**Biochemist:** The target is an antitoxin from Bacillota: MKRSDKERLKKIVATWESLKAEMHKRGITPELLLEDEFSQWAVTTPLYNIGEQVYQLSPEFKASYPEQPWNMVAGLRHRLVHDYDGINWSIIVEVLFEDMEPFVTAVNAILAGM

The starting antibody Fv has a heavy chain (HC) and a light chain (LC), each numbered sequentially: VH: QVQLVQSGAEVKKPGASVKVSCKAFGYTFKSYPIHWVRQAPGQGLEWVGWINLKKGKARYAQKFQGRVTMTRDTSISTAYMELSRLRSDDTAVYYCARLLISSKLNEDSWGQGTMVTVSS VL: DIQMTQSPSSVSASVGDRVTIACQASQYIYNYLNWYQQRPGKAPQLLIYKATKLHSGVPSRFSGSGSGTDFTLTINSLQPEDFATYYCQQRMSYPFTFGGGTKLEIK

The predicted pose of the binder on its target:
Amino acid sequence: MKRSDKERLKKIVATWESLKAEMHKRGITPELLLEDEFSQWAVTTPLYNIGEQVYQLSPEFKASYPEQPWNMVAGLRHRLVHDYDGINWSIIVEVLFEDMEPFVTAVNAILAGM
Amino acid sequence: QVQLVQSGAEVKKPGASVKVSCKAFGYTFKSYPIHWVRQAPGQGLEWVGWINLKKGKARYAQKFQGRVTMTRDTSISTAYMELSRLRSDDTAVYYCARLLISSKLNEDSWGQGTMVTVSS
Amino acid sequence: DIQMTQSPSSVSASVGDRVTIACQASQYIYNYLNWYQQRPGKAPQLLIYKATKLHSGVPSRFSGSGSGTDFTLTINSLQPEDFATYYCQQRMSYPFTFGGGTKLEIK
Repeated sequence: MKRSDKERLKKIVATWESLKAEMHKRGITPELLLEDEFSQWAVTTPLYNIGEQVYQLSPEFKASYPEQPWNMVAGLRHRLVHDYDGINWSIIVEVLFEDMEPFVTAVNAILAGM
Repeated sequence: QVQLVQSGAEVKKPGASVKVSCKAFGYTFKSYPIHWVRQAPGQGLEWVGWINLKKGKARYAQKFQGRVTMTRDTSISTAYMELSRLRSDDTAVYYCARLLISSKLNEDSWGQGTMVTVSS
Repeated sequence: DIQMTQSPSSVSASVGDRVTIACQASQYIYNYLNWYQQRPGKAPQLLIYKATKLHSGVPSRFSGSGSGTDFTLTINSLQPEDFATYYCQQRMSYPFTFGGGTKLEIK
């Protein structure tokens, strides 16, 4: 595994933990995120950054963990920049409040084995 | 558990407008959006649009842009869909629904449907 | 718009049969695909969400598979109450388009 992959995984974890803490502190709930434009803007950049880190992970590293949703997470980068008006915010709610924590837990387990 | 109850059948002439109501029971009305879906007789399902109930912001499928207006009255837990400049091909059953976001947040729940018939 | 193509448009089958229904998306939708059942005169009811997950109260004879652009609903050991029309719906992006439907009729 490349050193750059390890550093990208660390950045994914750090970005998520920061985003999660800010969402809690600011009261960003699923209901708020579905309709509040400022809340939507606030989560866009951190999610884009996480998606970018996943996009930049080496193909051979991602092939070593095929059970992880690499393509789905990396796809956030593209959708948040190029297809923002078409975003189904129910998907982003599910990502933030259901999918991301298990994903980051798995990333931490991978990091621990390095 | 959410129950959505819609207004009764409507018969309209071409060029008129129709306003269908959808009253929510059993939980906080403002928590999740209301979607509208229609179905012409003998045909499939077609998504019309949705409304965010807290802010009242709505989004419509391109086909309906300019003819449909979705509103709500939070004091009586009711969403509305108004379709103007009716044509015969607007004849359909119109459903309101709260679509599933996730199993942890809500349930998929549909109204009984409102038949709108447009005939001269 | 993401177009959803269902096949077949209708199928005749007997109680106890196994039936498969296909749905194809015009764009990559990951697993953001739902299956609905609509009995005559009734509103649609959710069967499967996220391509493979059974909605609460749905019998285990229903299953969903696929990802990306190609999806399948399978009904094992058909029951009398399963004769209905089935729709796929993509939830990837707005507008949330449905397939044309598959009418399942008793033989």

Every structure and outcome here is a prediction, and none rests on a binding measurement.

What happens with HC Pro33→Ile, Arg59→His and Ile101→Lys together?

**Structural biologist:** The calculation strongly disfavors this mutant. Originally, HC Pro33 grazes target Leu34, HC Arg59 hydrogen-bonds to the backbone of target Asp85, and HC Ile101 rests against target Ser90. The mutant cannot be placed reliably on the target, and no single edit can be blamed.

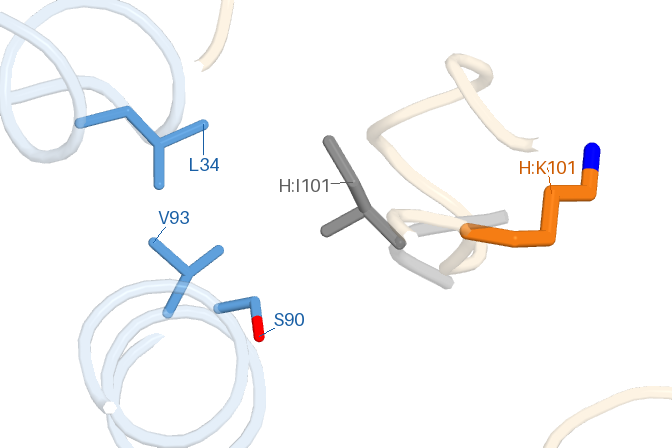
HC Ile101→Lys near target Leu34, Ser90 and Val93, with the old side chain gray, the new one orange and target residues blue. Dashes in these pictures mark polar contacts in a single prediction; the text follows the consensus of the predictions, so the two can differ.

**Biochemist:** What about HC Pro33→Ser, Asn52→Asp and Leu53→His?

**Structural biologist:** These are also strongly disfavored. In the starting design, HC Asn52 lies against target Glu35, while HC Leu53 has no lasting contact. An aspartate beside that glutamate may be repelled, but without a dependable pose this is conjecture.

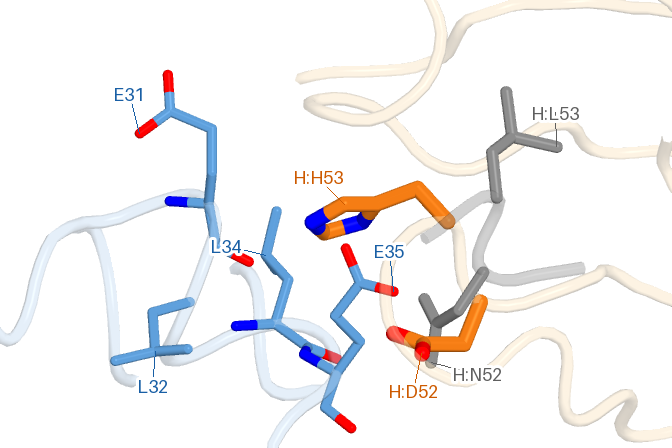
HC Leu53→His and Asn52→Asp, overlaid on the earlier pose, near target Glu31, Leu32, Leu34 and Glu35.

**Biochemist:** And HC Lys55→Arg alone?

**Structural biologist:** It is about neutral, so the starting sequence remains the working design. The lysine forms a salt bridge with target Asp36, whereas the arginine leans on target Glu35. Both keep a positive charge beside an acidic patch, which may explain the tie.

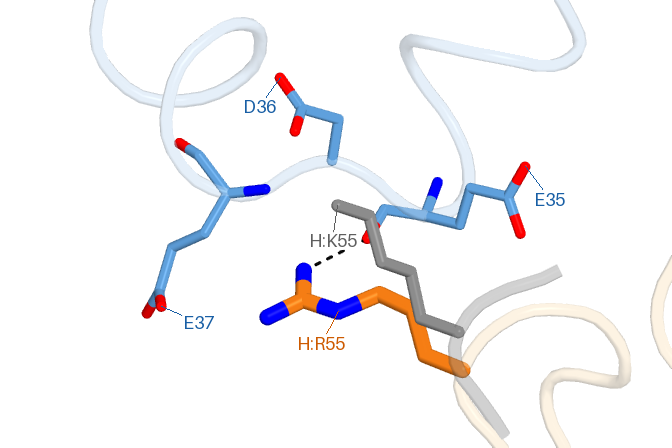
HC Lys55→Arg beside target Glu35, Asp36 and Glu37.

**Biochemist:** How does HC Ser102→Gly fare?

**Structural biologist:** It is favored and enters the working design. The serine's hydrogen bond to target Glu98 goes, but the backbones of HC Ser103 and Leu105 now bond to that glutamate. Glycine's flexibility may let this loop, CDR-H3, turn its backbone toward the carboxylate. That apparently outweighs losing contacts from HC Tyr32 to target Glu31 and from HC Lys54 to target Glu35.

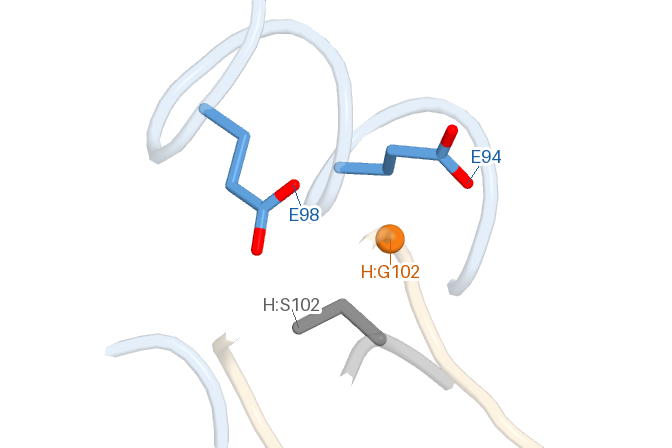
HC Ser102→Gly with target Glu94 and Glu98.

**Biochemist:** What does HC Ile101→Thr do next door?

**Structural biologist:** The calculation disfavors it. Threonine keeps the contact with target Ser90 and adds target Val93, but hydrogen bonds disappear between HC Leu105 and target Glu98, and between LC Arg91 and target Ser90. A smaller side chain may support the loop less well.

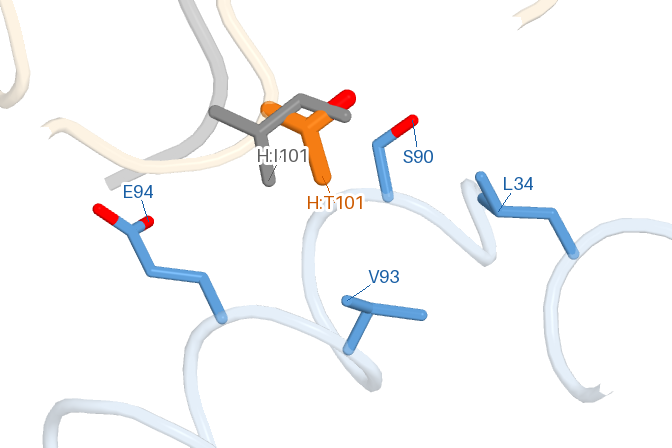
HC Ile101→Thr among target Leu34, Ser90, Val93 and Glu94.

**Biochemist:** Suppose the edits are HC Leu53→Pro, Lys55→Arg and Ser103→Arg?

**Structural biologist:** That mutant is strongly disfavored, and its pose shifts. HC Pro53 loses leucine's faint contact with target Glu35. HC Arg55 keeps the salt bridge to target Asp36 but lets go of Glu35, and HC Arg103 merely brushes target Glu98, where serine makes hydrogen bonds. Loosening two loops at once could explain the result.

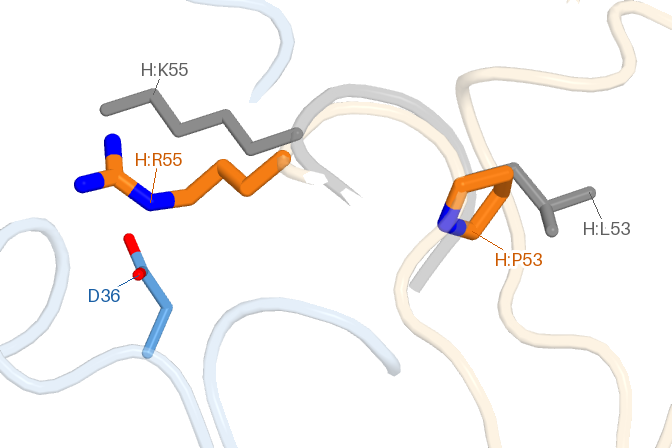
HC Lys55→Arg and Leu53→Pro near target Asp36, with the old binder overlaid on the new pose.

**Biochemist:** What comes of HC Ser31→Arg, Lys55→Asp and Leu105→Phe?

**Structural biologist:** They are heavily disfavored, with no trustworthy pose. In the working design, HC Ser31 touches target Glu31, HC Lys55 engages target Glu35 and Asp36, and HC Leu105 holds target Glu98. Reversing a charge beside two acidic residues is a plausible cause, though the other edits may contribute.

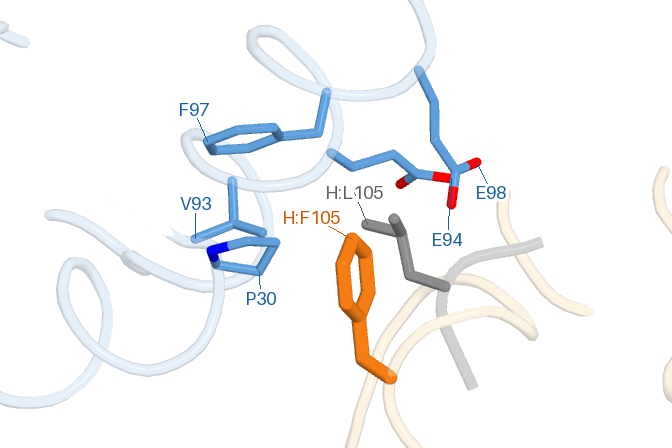
HC Leu105→Phe near target Pro30, Val93, Glu94, Phe97 and Glu98.

**Biochemist:** How about HC Asn52→Tyr with LC Arg91→Tyr and Met92→Leu?

**Structural biologist:** The calculation favors this mutant, and all three edits join the working design. HC Tyr52 lies against target Leu34 and Glu35, giving up asparagine's hydrogen bond to the Leu34 backbone. LC Tyr91 keeps a backbone hydrogen bond to target Asn88 and trades arginine's polar links to target Ser90 and Glu94 for packing against target Ile91. LC Leu92 rests on target Arg79, as methionine does.

Elsewhere, LC Tyr94 gains contacts with target Gly86 and Ile87, while HC Ser103 and Leu105 lose their backbone bonds to target Glu98. Better nonpolar packing may drive the gain, but the credit belongs to the set.

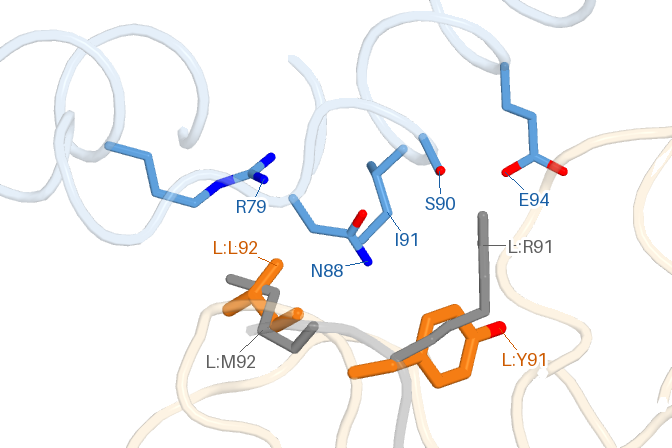
LC Arg91→Tyr and Met92→Leu with target Arg79, Asn88, Ser90, Ile91 and Glu94.

**Biochemist:** What is the effect of HC Lys54→Arg?

**Structural biologist:** It is disfavored. Lysine hardly reaches target Glu35, whereas arginine makes a salt bridge and a backbone hydrogen bond to it. LC Lys50 also gains a salt bridge to target Asp99, so the contacts do not explain the outcome.

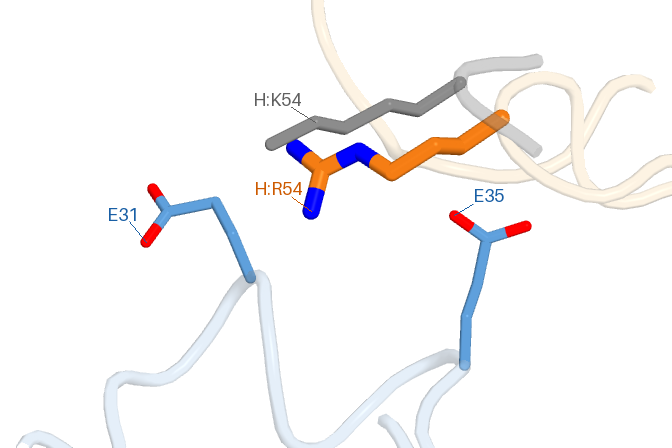
HC Lys54→Arg beside target Glu31 and Glu35.

**Biochemist:** And LC Tyr32→Arg, Tyr94→Phe and Phe96→Pro?

**Structural biologist:** The combination is strongly disfavored. LC Arg32 stays on target Ile91 and adds a salt bridge to target Glu94. However, LC Phe94 retains only the backbone bond to target Gly86, losing tyrosine's packing across target Gly86, Ile87 and Asn88, and LC Pro96 loses Asn88 too. Uncovering that stretch probably costs more than the new contacts repay.

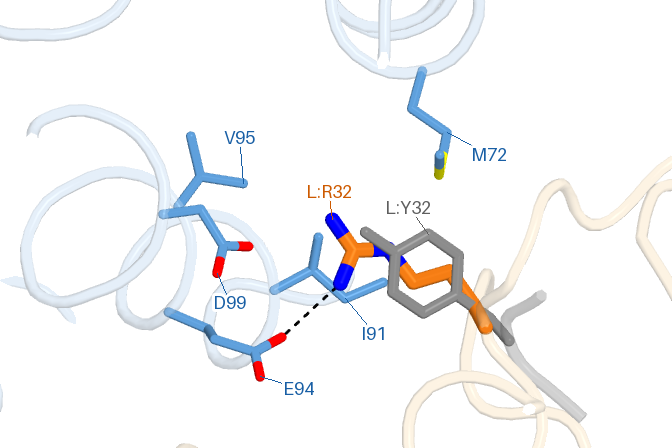
LC Tyr32→Arg among target Met72, Ile91, Glu94, Val95 and Asp99.

**Biochemist:** What if the only edit is LC Tyr32→Ile?

**Structural biologist:** The calculation disfavors it. Isoleucine preserves the contact with target Ile91 and even adds target Met72. Tyrosine's flat ring or hydroxyl may suit this surface better, although the contacts show no loss.

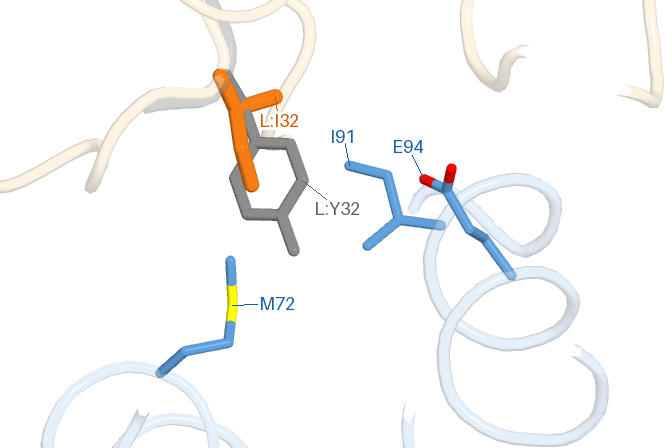
LC Tyr32→Ile near target Met72, Ile91 and Glu94.

**Biochemist:** Where do HC Lys55→Arg, HC Gly102→Ser and LC Tyr91→Phe lead?

**Structural biologist:** To a disfavored mutant. HC Arg55 adds a salt bridge to target Asp36, HC Ser102 meets target Ser90, and LC Phe91 keeps tyrosine's contacts, but LC Tyr94 slips off target Asn88. Undoing the favored glycine may contribute, though this mutant does not isolate it.

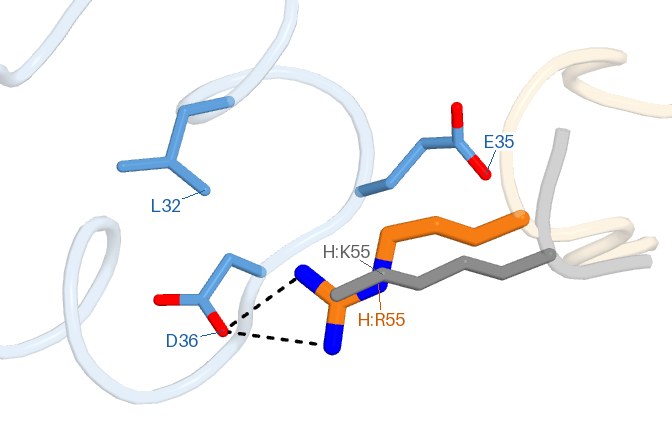
HC Lys55→Arg with target Leu32, Glu35 and Asp36.

**Biochemist:** How does HC Ile101→Tyr compare?

**Structural biologist:** It comes out about level, so isoleucine stays. Both residues sit against target Ser90, and tyrosine adds a hydrogen bond to it without evident benefit. There seems to be room for a ring here.

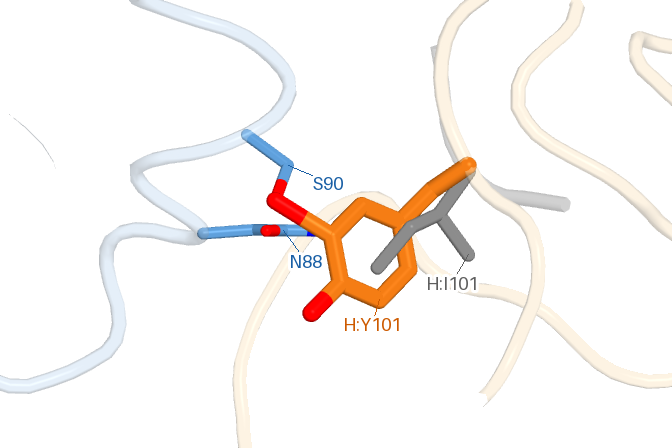
HC Ile101→Tyr beside target Asn88 and Ser90.

**Biochemist:** What about LC Tyr32→Met?

**Structural biologist:** Methionine is disfavored, although it touches target Ile91 as tyrosine does. Taken with the isoleucine mutant, this suggests that hydrophobic contact alone is not enough at this position.

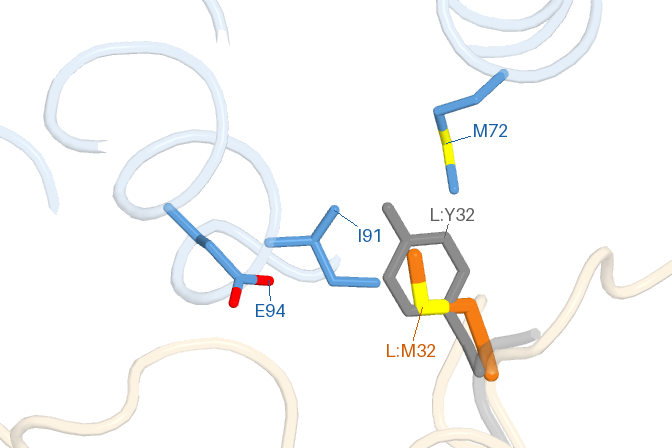
LC Tyr32→Met with target Met72, Ile91 and Glu94.

**Biochemist:** And LC Leu92→Asn?

**Structural biologist:** The calculation is essentially indifferent, and the working design keeps leucine. Asparagine replaces packing against target Arg79 with backbone and side-chain hydrogen bonds. Arginine offers both a nonpolar stem and a polar tip, so either approach may serve.

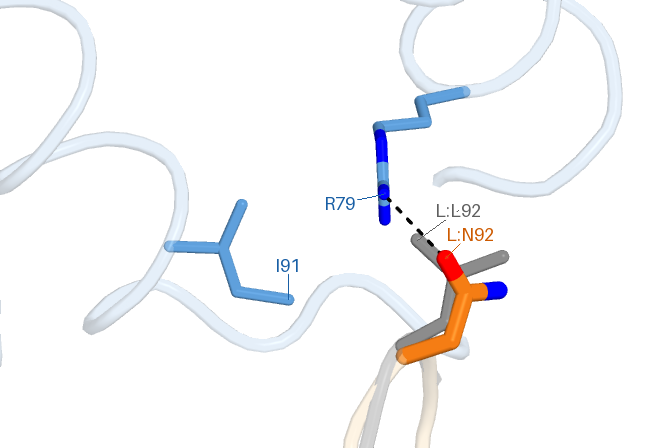
LC Leu92→Asn near target Arg79 and Ile91.

**Biochemist:** Which design is best overall?

**Structural biologist:** The one carrying HC Asn52→Tyr and Ser102→Gly with LC Arg91→Tyr and Met92→Leu. It is strongly favored over the start, and its interface is confidently predicted.

Its sequence is: VH: QVQLVQSGAEVKKPGASVKVSCKAFGYTFKSYPIHWVRQAPGQGLEWVGWIYLKKGKARYAQKFQGRVTMTRDTSISTAYMELSRLRSDDTAVYYCARLLIGSKLNEDSWGQGTMVTVSS VL: DIQMTQSPSSVSASVGDRVTIACQASQYIYNYLNWYQQRPGKAPQLLIYKATKLHSGVPSRFSGSGSGTDFTLTINSLQPEDFATYYCQQYLSYPFTFGGGTKLEIK

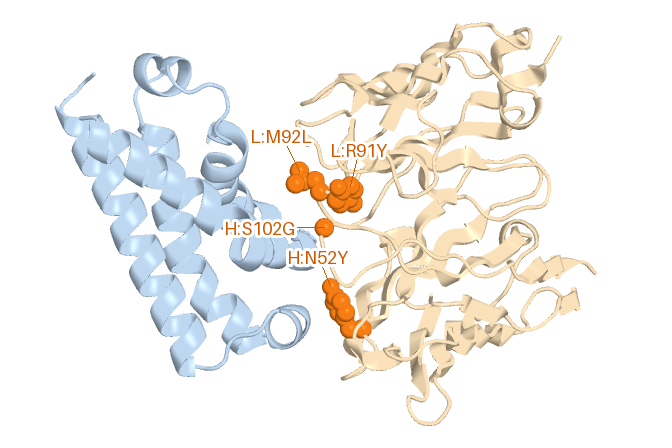
The final complex, with the target pale blue, the binder pale orange and side chains that differ from the start as orange spheres.

**Biochemist:** So what does this target want from a binder?

**Structural biologist:** The predictions favor aromatic cover from target Gly86 to Ile91. LC Tyr94 and Phe96 lie on target Asn88, LC Tyr32 and Tyr91 lie on target Ile91, and backbone hydrogen bonds secure the patch. Nearby, LC Tyr30 covers target Asn71 and Met72, while LC position 92 accepts leucine or asparagine against target Arg79.

In the heavy chain, they favor glycine at 102 and a bulky, uncharged residue at 101. HC Tyr52 against target Leu34 and Glu35 belongs to a favored set, and HC Arg59 holds the backbone of target Asp85. Lysines face the acidic residues: HC Lys55 at target Glu35, HC Lys104 at target Glu98, and LC Lys50 at target Glu94.

The predictions argue against isoleucine or methionine at LC 32, threonine at HC 101 and arginine at HC 54. Less certainly, since those edits come in groups, they discourage acidic side chains near target Glu35 and Asp36, and proline at HC 53 or LC 96. An extra salt bridge is not enough to improve predicted binding, so preserving the aromatic packing comes first.